# Recognizing the edge of a thioesterase sheet

A tyrosine near the end of an exposed strand was the landmark of this site, lying where the binder's first strand and the tail of its helix both met the target. The target was a thioesterase from unclassified Gammaproteobacteria, and the binder a 68-residue miniprotein.

Target sequence: MGDPRTDLQNKIRGAIPISEAMQFSIEELGPLSIMVRAPLAPNVNIHGTGFAGSIYSIAVLAGWGLSMHIMDQLDMNGELVVSRAEIKYRAPVTGSIECRAVVGDAESREFQDNFNDTGKGRLSLTIEVGDAPQAVLSGTFYAVAKS

Starting binder: EIEPFKVEPLPDGEWTLRIDQDVENPKGGLVKVILSNGDQTDTKSAKRNSPDFPRLLLAIFEALLNIF

Predicted structure:
């Protein structure tokens, strides 16, 4: 039996090869939650803190990955796209880049119901980077049914 | 033609980056990018399949270098 974290991590790295350079790992994966960590070193800017592009990318990967994980658990056969992402950079990230996202039960059910009823489902997520948090990404992830 | 974002890195300004894309036309639709620092905002857009899209990507990358 495969580890769902390893399977999802390999799927992301296979689909987005540059993400391997970020050295991210899925540290926690629940039915409706995810934590993705990446070390600072490959993701550092010229000032020795987290590069804003890496922070954005890892945060959006966390949201995308959780959305795909939810779809897999619910047998939703579709393509997933990011329709909107807005990140606020509040403070420098000076250690590991740690991205956390959680989805509520009601939100997950609505996502599934809309997908089944219309062929399209929307999942809005907030991804927090660091404990402060040092950055916050608000993302909208759309699933579109395919045959 | 895509120029650099006209947003100054103010010391106390919060950086916000927003990217909207057309989910109904993901290969050729308009991509809209809004960069803010404090009260300053600039918006740029390009169709994903146009020659301006690589220039939009460059503008985003240059803006990212100014954040922290």
């Amino acid at each position: 039996m495969g580890d769902p974290r390893t399977d999802l991590q390999n799927k992301i790295r296979g689909a987005i090869p540059i993400s391997e350079a970020m050295q991210f790992s899925i540290e926690e994966l629940g039915p409706l939650s995810i934590m993705v960590r990446a070390p600072l070193a490959p993701n550092v800017n010229i000032h020795g803190t987290g590069f804003a592009g890496s922070i954005y990318s890892i945060a959006v990967l966390a949201g995308w990955g959780l959305s795909m994980h939810i779809m897999d658990q619910l047998d939703m056969n579709g393509e997933l796209v990011v329709s909107r992402a807005e990140i606020k950079y509040r403070a420098p990230v000076t250690g590991s880049i740690e991205c956390r996202a959680v989805v509520g039960d009601a939100e997950s059910r609505e996502f599934q119901d809309n997908f089944n009823d219309t062929g399209k489902g929307r999942l809005s997520l907030t991804i927090e980077v660091g404990d402060a948090p040092q950055a916050v990404l608000s993302g909208t992830f759309y699933a579109v049914a395919k045959s | 033609e895509i120029e650099p974002f006209k947003v100054e890195p103010l010391p106390d300004g919060e950086w916000t980056l927003r990217i909207d894309q057309d989910v109904e036309n993901p290969k050729g639709g308009l991509v809209k990018v809004i960069l803010s620092n404090g009260d300053q905002t600039d918006t740029k857009s390009a169709k994903r399949n146009s020659p301006d899209f690589p220039r939009l990507l460059l503008a985003i990358f240059e803006a990212l270098l100014n954040i922290f």

All structures and outcomes here came from computational prediction, and none was measured.

In the starting model, binder residues W15, L17, I19 and Q21 made backbone hydrogen bonds along the target strand, from the landmark Y89 back to V82. The binder's helix rested on target F51, A52 and G53. Each candidate was made from, and compared with, the best design so far, called the template.

## V7L, L64F and F68Q

The first candidate combined V7L, L64F and F68Q, which appeared in the model to enhance binding. On the binder's helix, F64 kept the leucine's contacts with target F51, A52 and G53 and also reached Y56, plausibly filling the hydrophobic patch better. The terminal Q68 gave up the phenylalanine's contacts with target Y89 through P92 and settled against H47. Position 7 made no lasting contact. All three mutations entered the template.

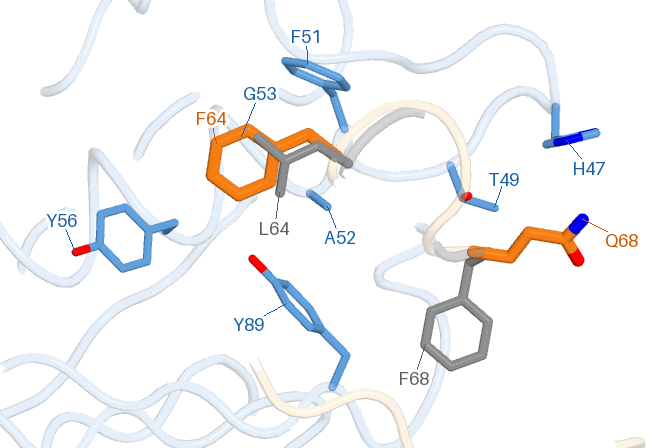
L64F and F68Q near target H47, F51, Y56 and Y89, with old side chains gray, new ones orange and target residues blue. In every panel, a dashed line is a polar contact in that particular model; a bond that most other predictions lack is treated as absent in the text.

## R18L, I19K and F61L

In silico, R18L, I19K and F61L lowered affinity sharply. The candidate could not be placed reliably, so its contacts offered no explanation. In the template, R18 had lain across target R84 and E86, I19 had paired with A85, and F61 had only grazed F51. A charged lysine on the strand's hydrophobic face was one possible cause.

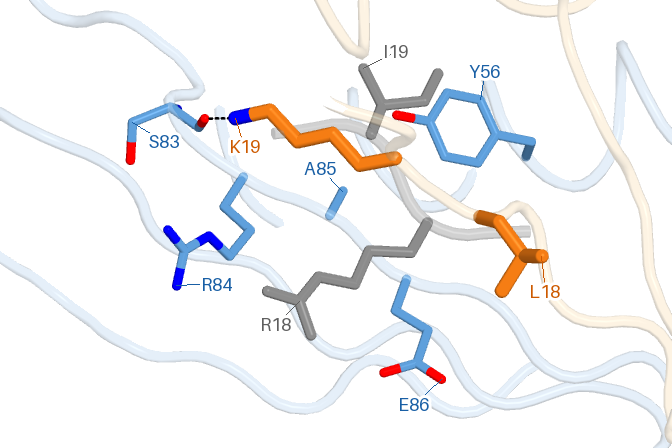
I19K and R18L beside target Y56 and S83 through E86.

## V23A, P26L and K27E

Predicted affinity improved with V23A, P26L and K27E, all in the loop after the binding strand. A23 still touched target S83 and Y142 but released V81, which L26 now brushed. E27 stayed clear of the target. Binder D20, Q21 and E24 gained contacts with target R84, S83 and Y142, respectively, suggesting that this end had seated more closely. The candidate became the template.

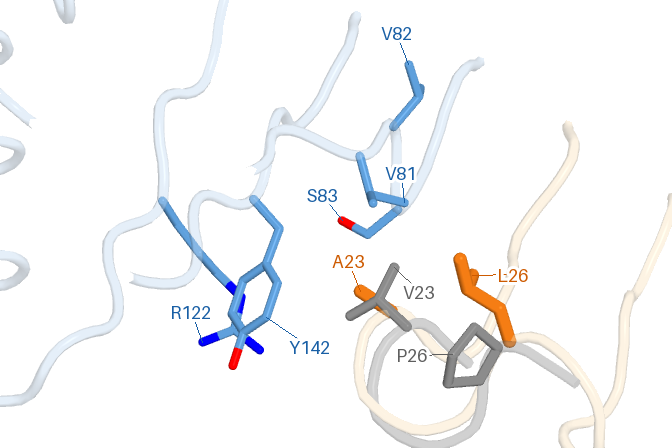
V23A and P26L near target V81, S83 and Y142.

## T16A, D20E and N66M

With T16A, D20E and N66M, the modeled hold on the target tightened. On the binding strand, A16 kept the threonine's contact with target K88 and lost that with E86. E20 formed a salt bridge to target R84, perhaps helped by its longer reach, and binder E14 regained a bridge to R90 seen in the starting design. M66, in the helix, had no lasting partner. All three were carried forward.

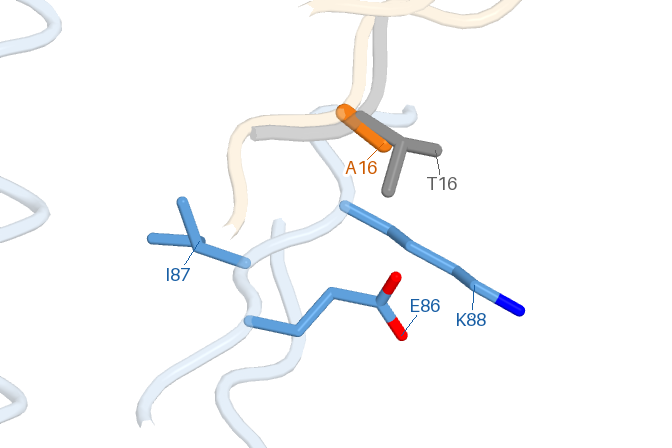
T16A opposite target E86, I87 and K88.

## A16E, R18E and I67R

Judged against the template, the predicted hold of the A16E, R18E and I67R candidate was far looser. No trustworthy arrangement emerged. Binder R18 had formed a salt bridge with target E86, so two new glutamates nearby may have brought repulsion. I67R also put a charge where isoleucine had nestled against target A52 and Y89.

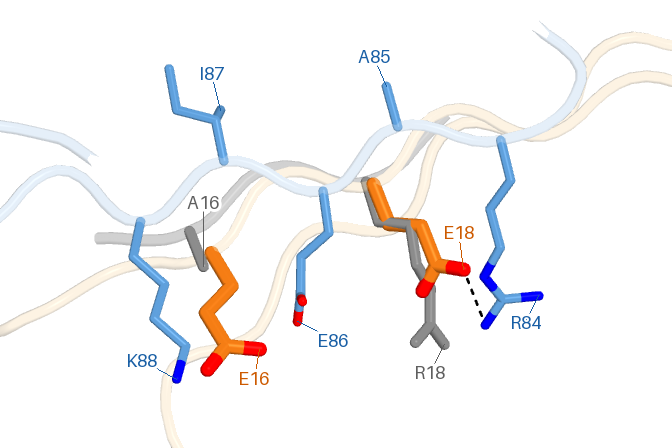
R18E and A16E along target R84 through K88.

## A16V, R18K and F64N

The mutations A16V, R18K and F64N would probably compromise binding severely. V16 added contact with target E86, while K18 lost the arginine's salt bridge to it and remained near the like-charged R84. N64 no longer reached target Y56 and presented a polar amide to F51, A52 and G53, likely a poor match for that nonpolar surface.

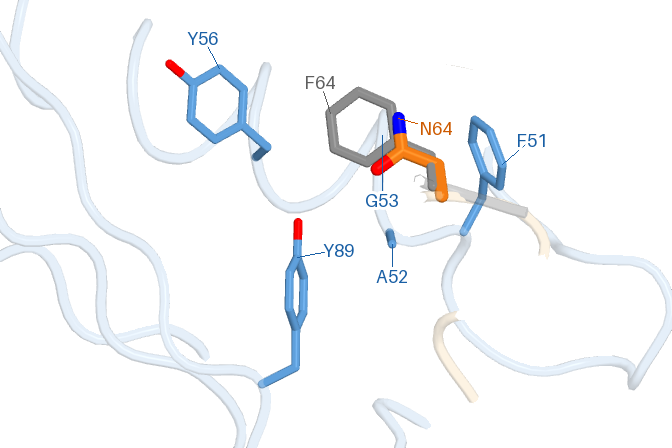
F64N facing target F51, A52, G53, Y56 and Y89.

## W15F, R18G and E24D

As modeled, W15F, R18G and E24D appeared to impair binding. F15 preserved the backbone bond to target Y89 but lost the tryptophan's close fit against it. G18 forfeited the bridge to target E86, and glycine generally destabilizes strands. The shorter D24 kept its salt bridge to target K120 without lying against it.

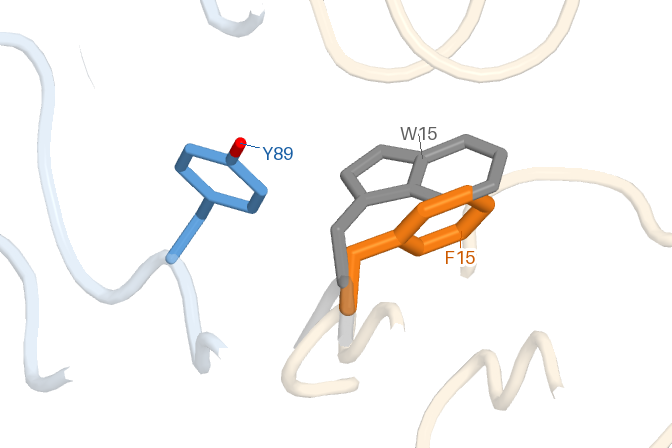
W15F beside target Y89.

## A16Y, I19W and Q21V

Computed affinity fell steeply with A16Y, I19W and Q21V. Y16 gained a hydrogen bond to target K88, and W19 gained one to Y56, which the isoleucine had simply touched. V21 kept the backbone pairing with target S83 but lacked the amide that had bonded to the V82 backbone. That loss, or crowding by two large rings, may have outweighed the new bonds.

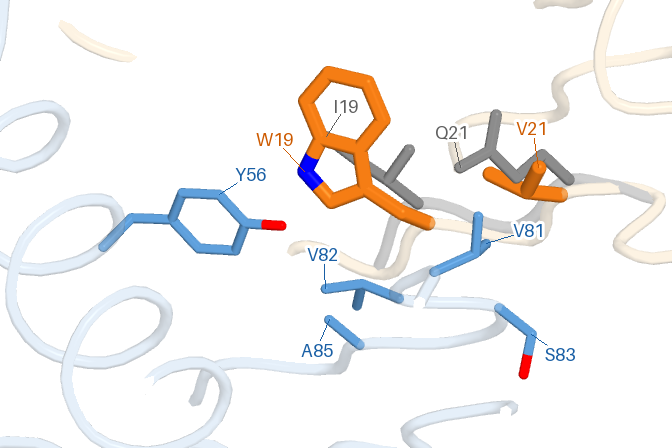
I19W and Q21V near target Y56, V82, S83 and A85.

## E14D, I19Y and Q68I

For E14D, I19Y and Q68I, the predicted affinity was compromised. Just before the strand, D14 touched target R90 but lost both the salt bridge to it and the contact with K88. Y19 remained paired with target A85 yet no longer met Y56. I68 lay against target H47 without the hydrogen bond that glutamine made in the template. Each loss could have contributed.

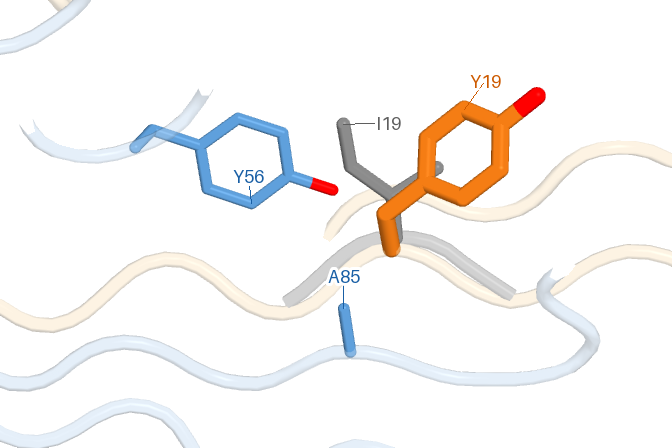
I19Y with target Y56 and A85.

## W15Y, A23W and L26A

With W15Y, A23W and L26A, the computed hold loosened greatly. Like F15 earlier, Y15 kept only the backbone bond to target Y89. W23 spread over target V81, S83, K120, Y142 and V144, while A26 let go of V81. Binder E14 and A16 both slipped off target K88, hinting that the bulky loop residue had shifted the strand.

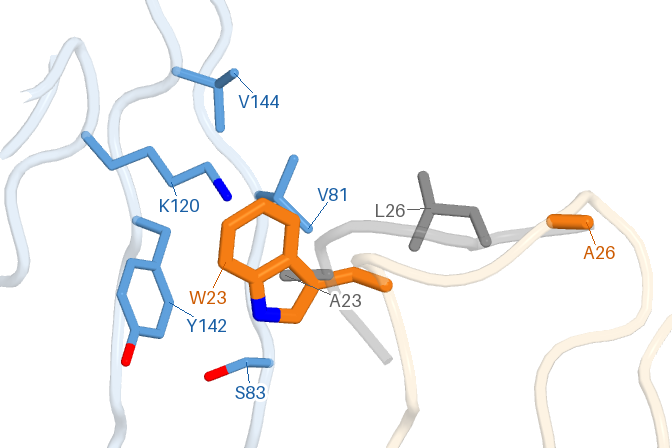
A23W and L26A near target V81, S83, K120, Y142 and V144.

## L17F, A23L and F64Y

Beside the template, the L17F, A23L and F64Y candidate had a much looser predicted hold. F17 added side-chain contact with target I87, and L23 reached V81 and S83 as well as Y142. However, binder E24 lost its salt bridge to target K120, and Y64 lost touch with Y56. The patch may have had no comfortable place for the added hydroxyl.

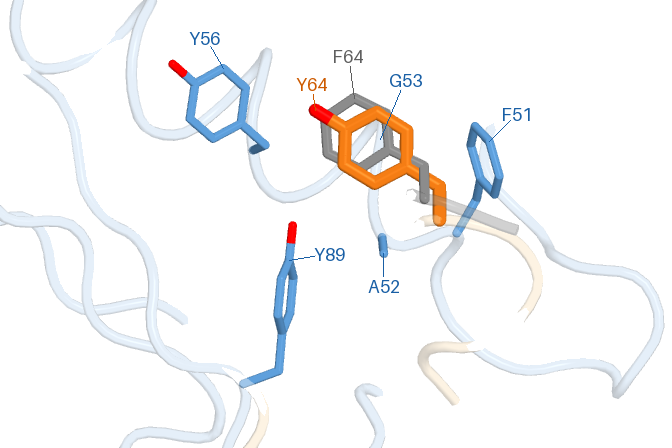
F64Y facing target F51, A52, G53, Y56 and Y89.

## E20L, E24D and L26V

Introducing E20L, E24D and L26V would probably weaken binding. L20 still lay against target R84 but could not pair with its charge. D24 again kept the bridge to target K120 with less close contact, and V26 still reached V81. The poorer fit to the two basic residues was a plausible cause.

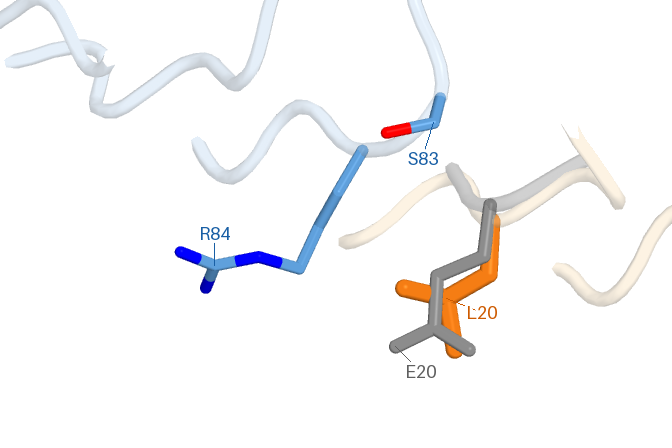
E20L beside target S83 and R84.

## R18V, E20L and Q21P

The model suggested that R18V, E20L and Q21P impaired binding. V18 and L20 stayed in contact with target E86 and R84, respectively, but both salt bridges disappeared. Proline has neither a backbone NH nor a side-chain amide, and P21 lost the hydrogen bonds to target S83 and V82. This end of the strand had probably frayed, since binder A23 also left target Y142.

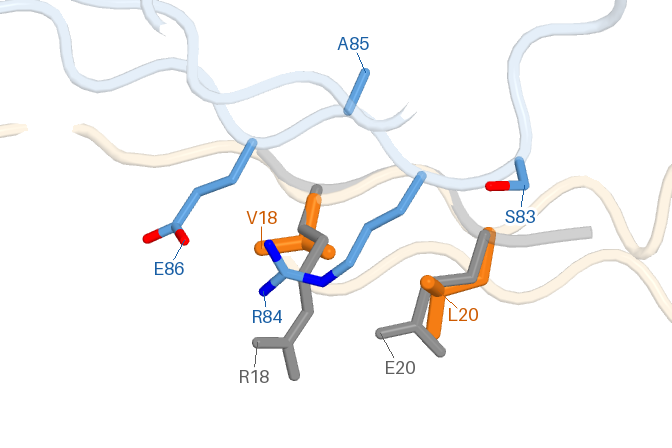
R18V and E20L along target S83 through E86.

## E27K, F64L and Q68Y

In silico, E27K, F64L and Q68Y reduced affinity. Neither residue at position 27 engaged the target, and the return to L64 cost the contact with target Y56. Y68 left target H47 for Y89, A91 and P92, hydrogen bonding to the backbone of R90 and A91. These new interactions apparently did not offset the losses.

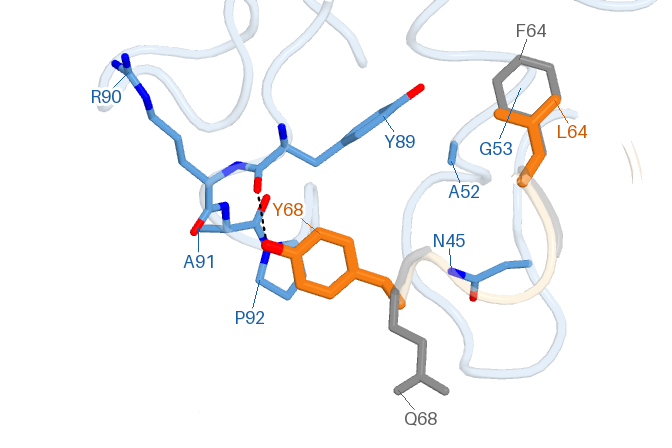
Q68Y and F64L near target A52, G53 and Y89 through P92.

## W15E, F61V and I67S

Predicted affinity was badly compromised by W15E, F61V and I67S. E15 retained only the backbone bond to target Y89, and V61 lost the faint contact with F51. S67 scarcely reached target A52 and missed Y89 altogether. The tyrosine was thus stripped of two hydrophobic partners at once, a likely reason for the decline.

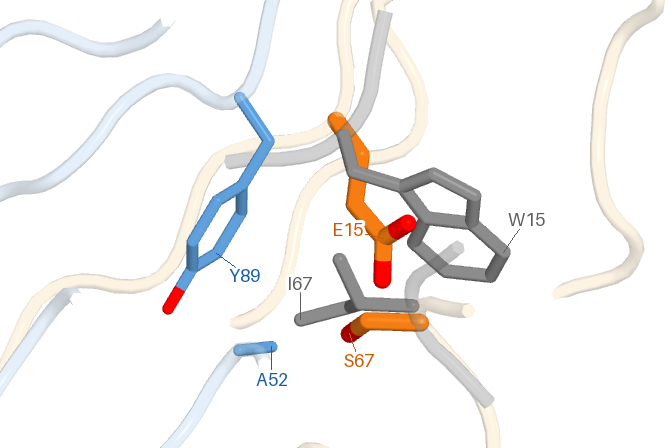
W15E and I67S around target A52 and Y89.

## A16T, F64L and Q68F

When A16T, F64L and Q68F restored three starting residues, the modeled hold loosened markedly. T16 again touched target E86 as well as K88, and L64 again fell short of Y56. F68 lost the hydrogen bond to target H47 and only skimmed its surroundings. The result supported the three template residues as a group without ranking them.

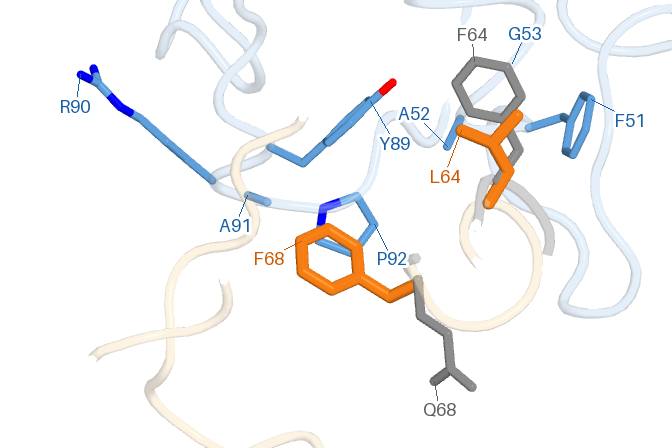
Q68F and F64L near target F51, A52, G53 and Y89 through P92.

## L17R, I19Y and Q21L

Compared with the template, the hold predicted for L17R, I19Y and Q21L was far looser. The binder adopted a different pose, with its strand displaced by four residues. Y19 paired with target Y89 instead of A85, L21 paired with I87 instead of S83, and R17 lay against R90. Because backbone bonds can form in several registers, the original side chains had probably helped to select one.

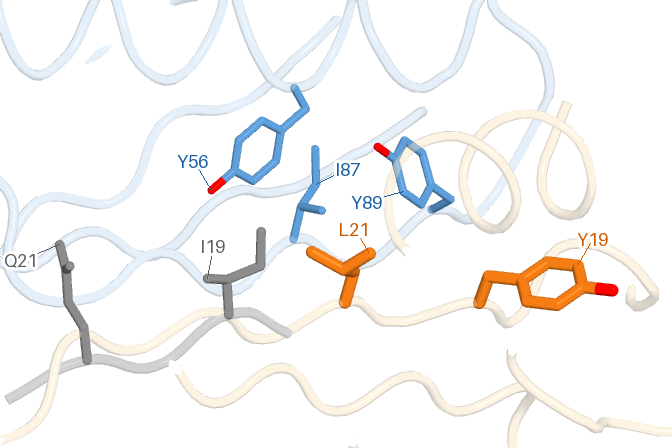
I19Y and Q21L with target Y56, I87 and Y89, the old binder laid onto the new pose.

## R18T, E20H and A23V

The mutations R18T, E20H and A23V would probably leave binding about the same. T18 touched target R84 and E86, and H20 touched R84, but neither made a salt bridge. V23 reached target V81 and S83 in addition to Y142. The two bridges were therefore dispensable in this combination, perhaps offset by strand-friendly threonine and by removing a positive charge near R84. The template was retained.

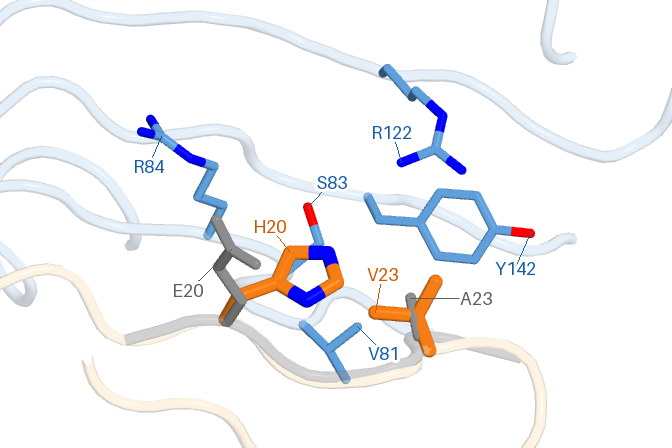
A23V and E20H near target V81, S83, R84 and Y142.

## E14W, A16Y and Q68I

Modeling indicated that E14W, A16Y and Q68I impaired binding severely. W14 stayed against target K88 but lost the salt bridge to R90, and Y16 made only glancing contact with E86 through K88. I68 traded the hydrogen bond to target H47 for a backbone bond to T49. Two bulky rings probably suited this charged stretch poorly.

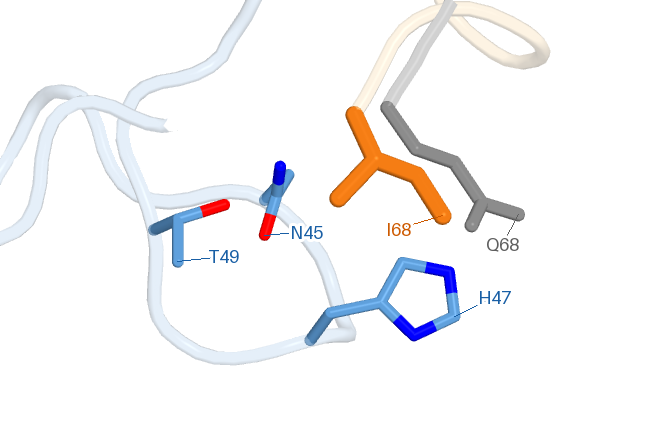
Q68I near target N45, H47 and T49.

## The resulting design

The best design overall was the fourth candidate, which carried V7L, T16A, D20E, V23A, P26L, K27E, L64F, N66M and F68Q. Its interface was modeled with confidence, and it was predicted to bind far better than the starting binder.

Final binder: EIEPFKLEPLPDGEWALRIEQDAENLEGGLVKVILSNGDQTDTKSAKRNSPDFPRLLLAIFEAFLMIQ

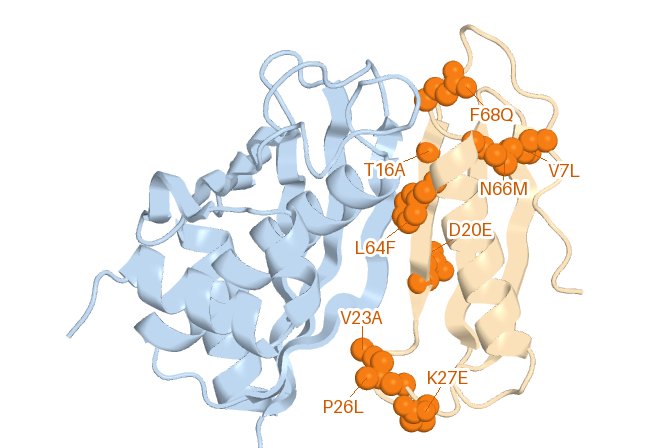
The whole final complex, with the target pale blue, the binder pale orange and side chains that differ from the start as orange spheres.

## What the target asked of a binder

Mutations always came in threes, so preferences at single positions remained inferences. The predictions favored a strand held in register by binder W15, L17, I19 and Q21, paired with target Y89, I87, A85 and S83. They favored tryptophan at 15 to cover Y89, aliphatic residues at 17 and 19, and glutamine at 21 to bond with the V82 backbone. Beside the strand, the preferred residues were F64 against target F51 through G53 and Y56, I67 against A52 and Y89, and a polar Q68 at H47.

Glutamates at binder positions 14 and 24 suited target R90 and K120. R18 and E20 complemented target E86 and R84, although threonine and histidine were tolerated there alongside V23. Small residues were favored elsewhere, with alanine at 16 and alanine or possibly valine at 23.

The predictions argued against bulk at 16 and 23, aromatic or charged residues at 17 and 19, glycine or proline in the strand, and polar replacements at 64 and 67. Several candidates gained contacts and still fared worse, so added contact alone was a poor guide to predicted binding.